The target is the putative peroxiredoxin Bcp.

Target sequence: MLKIGDNAPELTLPNQDDVEISLRDLAGKWIVLYFYPKDNTPGCTTEACDFTATLPQFDTLGAVVLGVSPDSTASHQKFIAKQKLDITLLSDSTTQIAQRYGVWQLKKFCGKEYMGIVRSTFLIDPEGKIAKIWSNVKVKDHASEVKKVLEALV

Starting nanobody, numbered sequentially along the chain: QVQLVESGGGVVQPGRSLRLSCAASGFTSSINSIGWYRQAPGKQRELVARIRLGSGDINYADSVKGRFTISRDNSKNTMYLQMNSLKPEDTAVYYCAASERNPFGIYFFHWGQGTQVTVSS

Structure prediction before any mutation:
Amino acid sequence: MLKIGDNAPELTLPNQDDVEISLRDLAGKWIVLYFYPKDNTPGCTTEACDFTATLPQFDTLGAVVLGVSPDSTASHQKFIAKQKLDITLLSDSTTQIAQRYGVWQLKKFCGKEYMGIVRSTFLIDPEGKIAKIWSNVKVKDHASEVKKVLEALV
Amino acid sequence: QVQLVESGGGVVQPGRSLRLSCAASGFTSSINSIGWYRQAPGKQRELVARIRLGSGDINYADSVKGRFTISRDNSKNTMYLQMNSLKPEDTAVYYCAASERNPFGIYFFHWGQGTQVTVSS
Repeated sequence: MLKIGDNAPELTLPNQDDVEISLRDLAGKWIVLYFYPKDNTPGCTTEACDFTATLPQFDTLGAVVLGVSPDSTASHQKFIAKQKLDITLLSDSTTQIAQRYGVWQLKKFCGKEYMGIVRSTFLIDPEGKIAKIWSNVKVKDHASEVKKVLEALV
Repeated sequence: QVQLVESGGGVVQPGRSLRLSCAASGFTSSINSIGWYRQAPGKQRELVARIRLGSGDINYADSVKGRFTISRDNSKNTMYLQMNSLKPEDTAVYYCAASERNPFGIYFFHWGQGTQVTVSS
């Protein structure tokens, strides 16, 4: 399980335009890396919209925001267009990055068990170290809470 | 490089109007949107109005709908904010901003220095 002060596991994943992004490309920036289960579901839509609305504040704090889900790059592109998002979404189709971050877990719903994404957010500092972790995120007010924590650290 | 310069701020009485201008230069094809943001003392910077350059879609904050109008004059590379029926709650520093998408698909902002608008009797 990752903890504050650990090096963030490296990732290289395609964005919605099929351009590969790695954390190394963002060295020197704060990174808000959030994992969500699935495009176009109500909670995930609200979370993406809230992060989009908060993006100007993250920008003034020297931070970039990346969303990660198992959905395809084509799904991300449709999600961004439909919801008018200005946020970067990465496709973790093999779930290997979610597994490295410890957010691919056994879940239960209506007596059935399945593997899925536990909604989580990692704040990564400009040196690539984990500065804060949110697990089992409740979407309401989450983007503003992440921004508030970042303000205290910059 | 992108440069954004605001003008037109000032002190006005409630119910009056102001027109803000933003002179823009250095825009590239990667500029995604332009707009106005504001920050009142002790408050977070918030969207006022935005134009998406590709689609022409305009978005307004609920608090200003029906009172504020954003527009562009492409021949002068200038964006405007017409602010009517001003209220004390509109008191803030107003920033012109442009969003850009870099080659990695990461969105970031270019900010002007801001212009003060004060609405008081």

All structures and binding effects here are computed, and would need experiments to confirm them.

## Position 108

The binder's Phe108, in the CDR3 loop, only grazes target Asp59. What does tyrosine in place of Phe108 do?

Predicted affinity decreases, and the starting design remains the running best. The mutant cannot be placed reliably on the target, so its contacts offer no explanation.

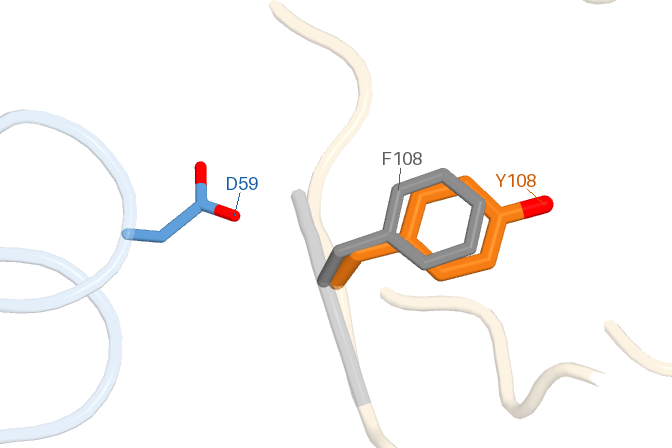
Tyrosine (orange) in place of Phe108 (gray), with target Asp59 (blue). Here and below, any dashes link polar atoms that lie close in one sampled model; the text follows the consensus of the predictions, so the two can differ.

## Position 104

Phe104 in CDR3 rests against target Ile21 and Asp25, and its backbone hydrogen-bonds to Asn15. How does isoleucine in place of Phe104 fare?

The edit is predicted to be harmless, but brings no gain and is not kept. The binding geometry is uncertain, though the result suggests that the aromatic ring is dispensable.

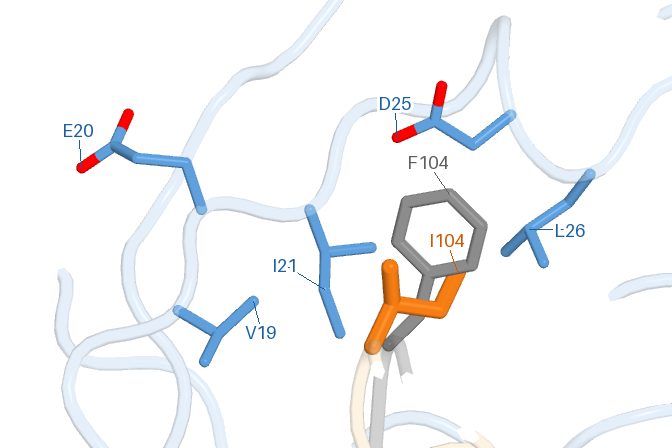
Isoleucine in place of Phe104, with target Val19, Glu20, Ile21, Asp25 and Leu26.

## Position 103

Next door, Pro103 just brushes target Val19. Does arginine in place of Pro103 matter?

Predicted affinity increases, and this mutant becomes the running best. Arginine also only brushes Val19, so the contacts leave the gain unexplained.

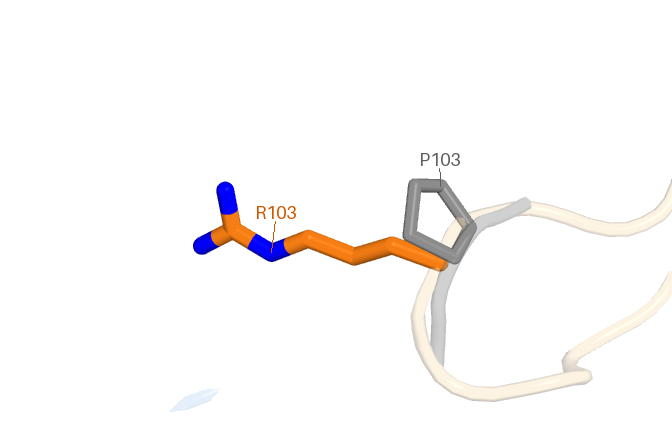
Arginine in place of Pro103, with no target residue near enough to draw.

## Position 99

Ser99, early in CDR3, makes no lasting contact with the target. What follows from leucine in place of Ser99?

The modelled interface improves, and Leu99 joins Arg103 in the running best. Leucine lies against target Asp86, while framework Gln44 gains contact with target Gln57. The larger side chain probably fills space that serine leaves empty.

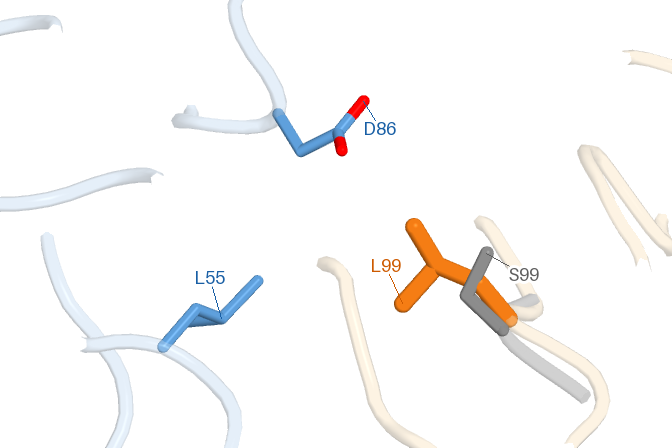
Leucine in place of Ser99, with target Leu55 and Asp86.

## Position 109

Phe109 in CDR3 covers Leu55, Pro56 and Asp59 on a target helix, with a backbone hydrogen bond to Asp59. How does that surface receive arginine in place of Phe109?

Predicted affinity is far lower, and phenylalanine stays. No dependable bound structure emerges, but a flexible, charged chain is probably a poor substitute for a ring against nonpolar leucine and proline.

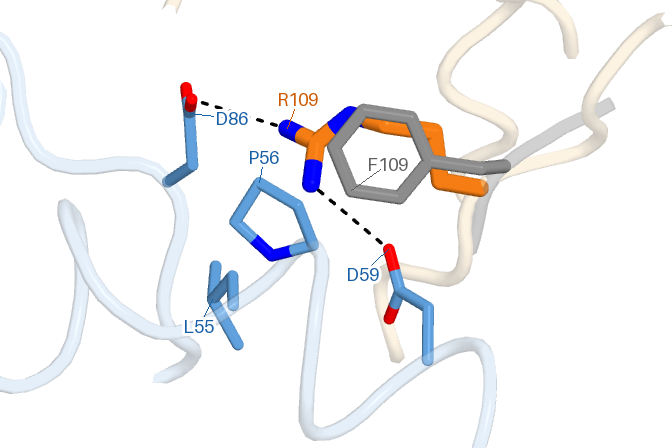
Arginine in place of Phe109, with target Leu55, Pro56, Asp59 and Asp86.

## Positions 99 and 103

The binder's Leu99 contacts target Asp86, and its Arg103 skims target Val19. What happens with lysine in place of Leu99 and phenylalanine in place of Arg103?

The pair is predicted to be harmful, and neither edit is kept. Lysine adds a salt bridge to Asp86 and phenylalanine settles against Val19, but binder Asp57 loses its salt bridge to target Lys84. The new contacts may not repay their costs, though this mutant cannot separate the two edits.

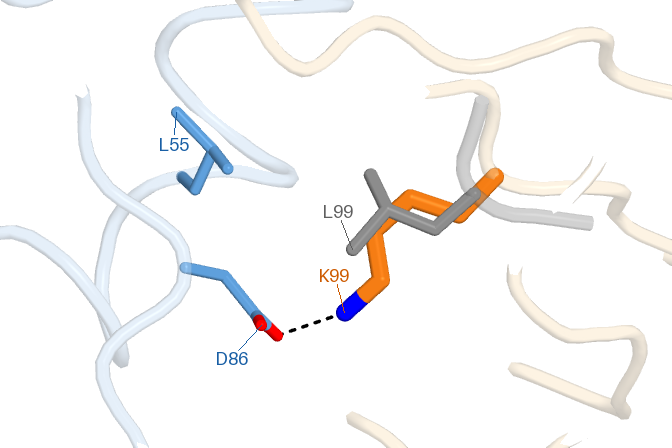
Lysine in place of Leu99, with target Leu55 and Asp86.

## Positions 52 and 104

Arg52 in CDR2 forms a salt bridge with target Asp86 and hydrogen-bonds to the backbone of Lys84, while binder Phe104 meets target Asn15, Ile21 and Asp25. What should we expect from valine in place of Arg52 and proline in place of Phe104?

The modelled interface deteriorates sharply, so the running best stands. Valine makes no steady contact, proline only grazes the target, and the bridge from binder Asp57 to target Lys84 disappears. Either edit could be responsible: valine lacks arginine's charge and reach, and proline constrains the backbone where a hydrogen bond is lost.

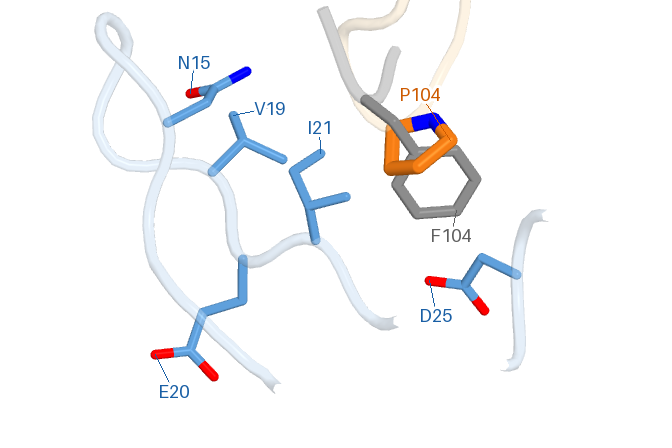
Proline in place of Phe104, with target Asn15, Val19, Glu20, Ile21 and Asp25.

## A charge at 104

The ring of binder Phe104 touches both nonpolar Ile21 and acidic Asp25 on the target. What about lysine in place of Phe104?

Predicted affinity is about the same, and phenylalanine is retained. Lysine preserves the Ile21 contact and the backbone bond to target Asn15, and forms a salt bridge with Asp25; framework Arg45 also gains contact with target Thr60. The bridge may simply offset the lost ring packing.

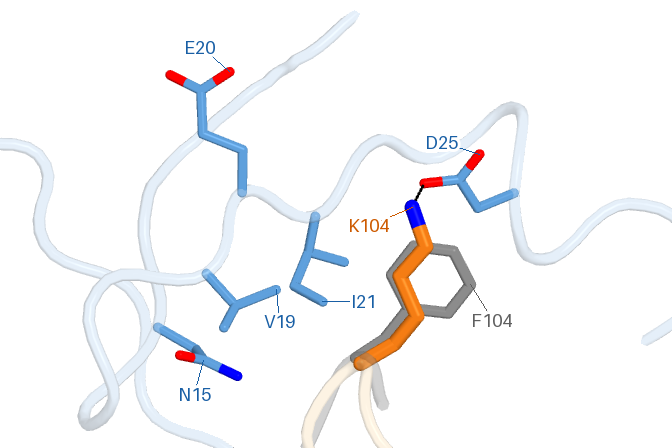
Lysine in place of Phe104, with target Asn15, Val19, Glu20, Ile21 and Asp25.

## Position 106

Ile106 in CDR3 nestles among target Ile21, Leu26, Val64 and Thr88. How does this largely nonpolar patch respond to methionine in place of Ile106?

Predicted affinity is lower, so isoleucine stays. Methionine keeps Leu26 and Val64 but loses Ile21 and Thr88, suggesting that the branched shape matters as well as hydrophobicity.

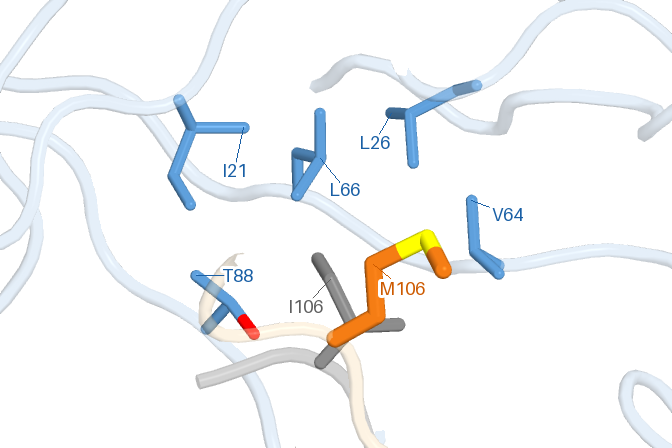
Methionine in place of Ile106, with target Ile21, Leu26, Val64, Leu66 and Thr88.

## Positions 107 and 109

In CDR3, Tyr107 lies against target Asp86 and Ile87, and Phe109 against target Leu55, Pro56 and Asp59. Where do proline in place of Tyr107 and tyrosine in place of Phe109 lead?

Predicted affinity increases greatly, and both edits enter the running best. Proline contacts Leu55, while tyrosine keeps the helix packing without the backbone bond to Asp59. Binder Gln44 gains a hydrogen bond to target Lys147, and target Lys84 gains a backbone bond from binder Arg50 and contact with binder Asn59. Meanwhile, the binder's Arg101 loses its salt bridge to target Asp17, and its Trp111 loses a hydrogen bond to target Asp59.

Proline may stiffen the loop and reseat the binder, but neither edit can be credited alone.

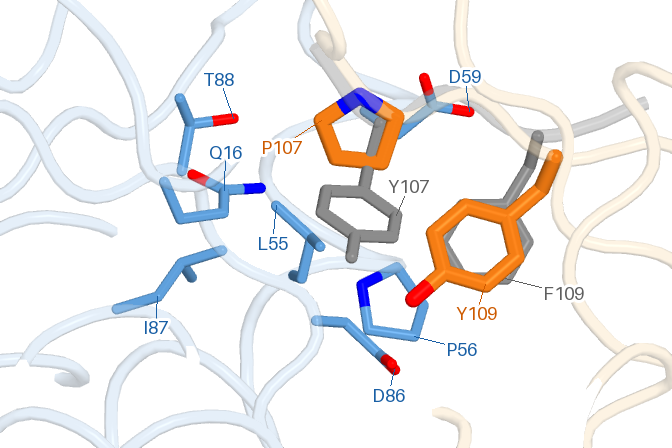
Proline in place of Tyr107 and tyrosine in place of Phe109, with target residues including Leu55, Pro56, Asp59, Asp86 and Ile87.

## Position 59

The binder's Asn59, in CDR2, now leans on target Lys84. What does tyrosine in place of Asn59 bring?

This edit is predicted to be harmful and is dropped. Tyrosine makes only glancing contact with Lys84, perhaps because its ring cannot fit where the small amide does.

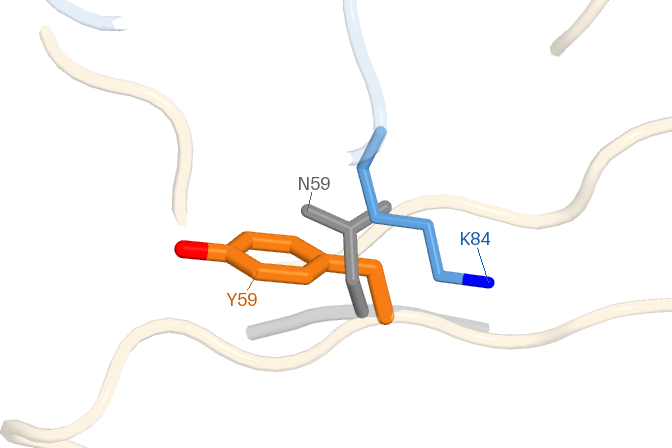
Tyrosine in place of Asn59, with target Lys84.

## A charge at 99

Binder Leu99 still rests against target Asp86. How does lysine in place of Leu99 fare on its own?

Predicted affinity decreases steeply, and leucine stays. Lysine again bridges to Asp86, and binder Trp111 regains its bond to target Asp59, but binder Arg50 and Asn59 lose their contacts with target Lys84. With binder Arg50 and Arg52 already paired with Asp86, a third positive charge may crowd the site.

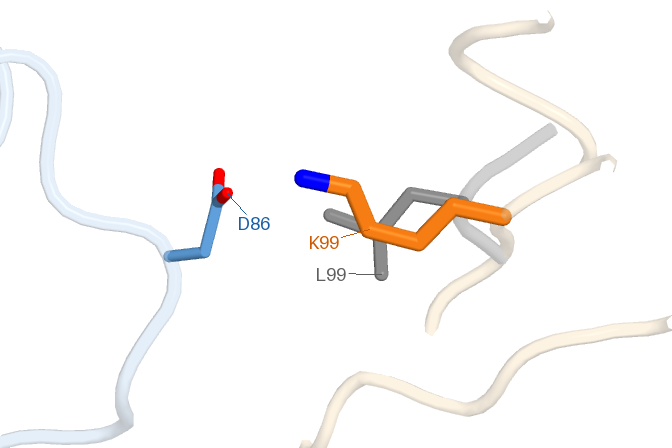
Lysine in place of Leu99, with target Asp86.

## Positions 101 and 105

In CDR3, Arg101 hydrogen-bonds to the backbone of target Asp86, and the Gly105 backbone bonds to target Thr88. What comes of tyrosine in place of Arg101 and threonine in place of Gly105?

Together they are predicted to be very harmful, and neither is carried forward. Both bonds survive and threonine adds one to target Asn15, so the contacts do not explain the loss. Loop strain or the missing charge could contribute.

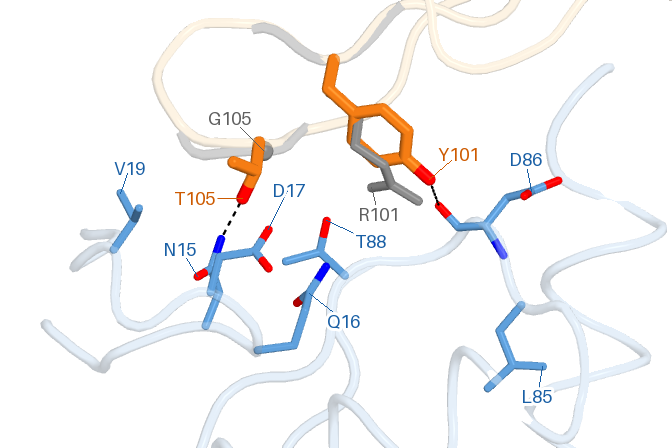
Tyrosine in place of Arg101 and threonine in place of Gly105, with target residues including Asn15, Asp17, Asp86 and Thr88.

## Leucine at 104

Binder Phe104 still touches target Ile21 and Asp25 and bonds through its backbone to Asn15. Does leucine in place of Phe104 change anything?

Predicted affinity holds roughly level, and the running best is unchanged. Leucine reproduces those contacts, suggesting that a modest nonpolar surface and the backbone bond suffice.

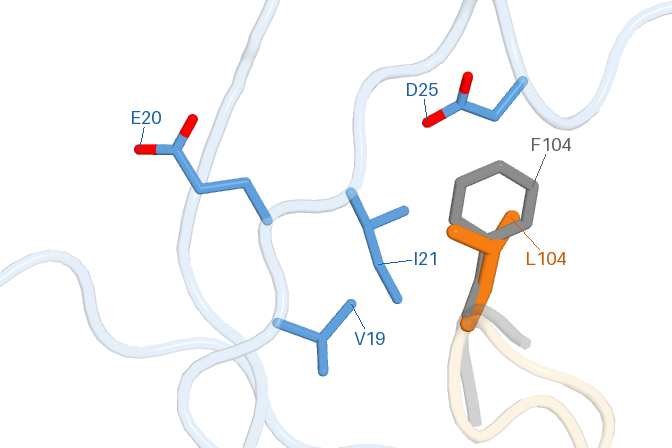
Leucine in place of Phe104, with target Val19, Glu20, Ile21 and Asp25.

## Position 105

Binder Gly105 holds target Thr88 through its backbone. What is the effect of asparagine in place of Gly105?

The modelled interface deteriorates, and glycine remains. Yet the Thr88 bond persists, asparagine hydrogen-bonds to target Asp17, and binder Ile106 gains contact with target Ile21. The cost may lie in a backbone shape that glycine adopts more easily.

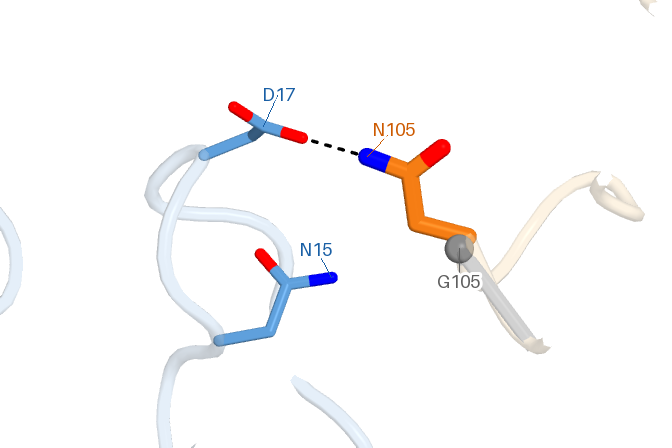
Asparagine in place of Gly105, with target Asn15 and Asp17.

## What the target wants

The best design overall carries Leu99, Arg103, Pro107 and Tyr109, and its predicted affinity is far higher than that of the start.

Its sequence: QVQLVESGGGVVQPGRSLRLSCAASGFTSSINSIGWYRQAPGKQRELVARIRLGSGDINYADSVKGRFTISRDNSKNTMYLQMNSLKPEDTAVYYCAALERNRFGIPFYHWGQGTQVTVSS

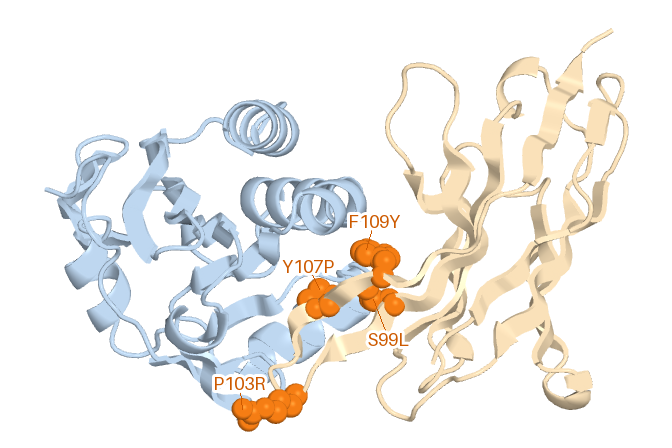
The final complex, with the target pale blue, the binder pale orange and the changed side chains as orange spheres.

The predictions favor a CDR3 that supplies well-fitted packing: leucine at 99, branched isoleucine at 106, and proline at 107 together with tyrosine at 109 against the target helix, where framework Tyr37 and Trp111 also meet target Pro56. Around target Lys84 and Asp86, they favor keeping the binder's Arg50, Arg52 and compact Asn59. Arginine is preferred to proline at 103 for unclear reasons, while 104 accepts phenylalanine, isoleucine, leucine or lysine.

They disfavor lysine at 99, arginine at 109, tyrosine at 59 or 108, methionine at 106 and replacing Gly105, as well as valine at 52 combined with proline at 104. In these models, an added salt bridge or hydrogen bond does not by itself promise higher affinity.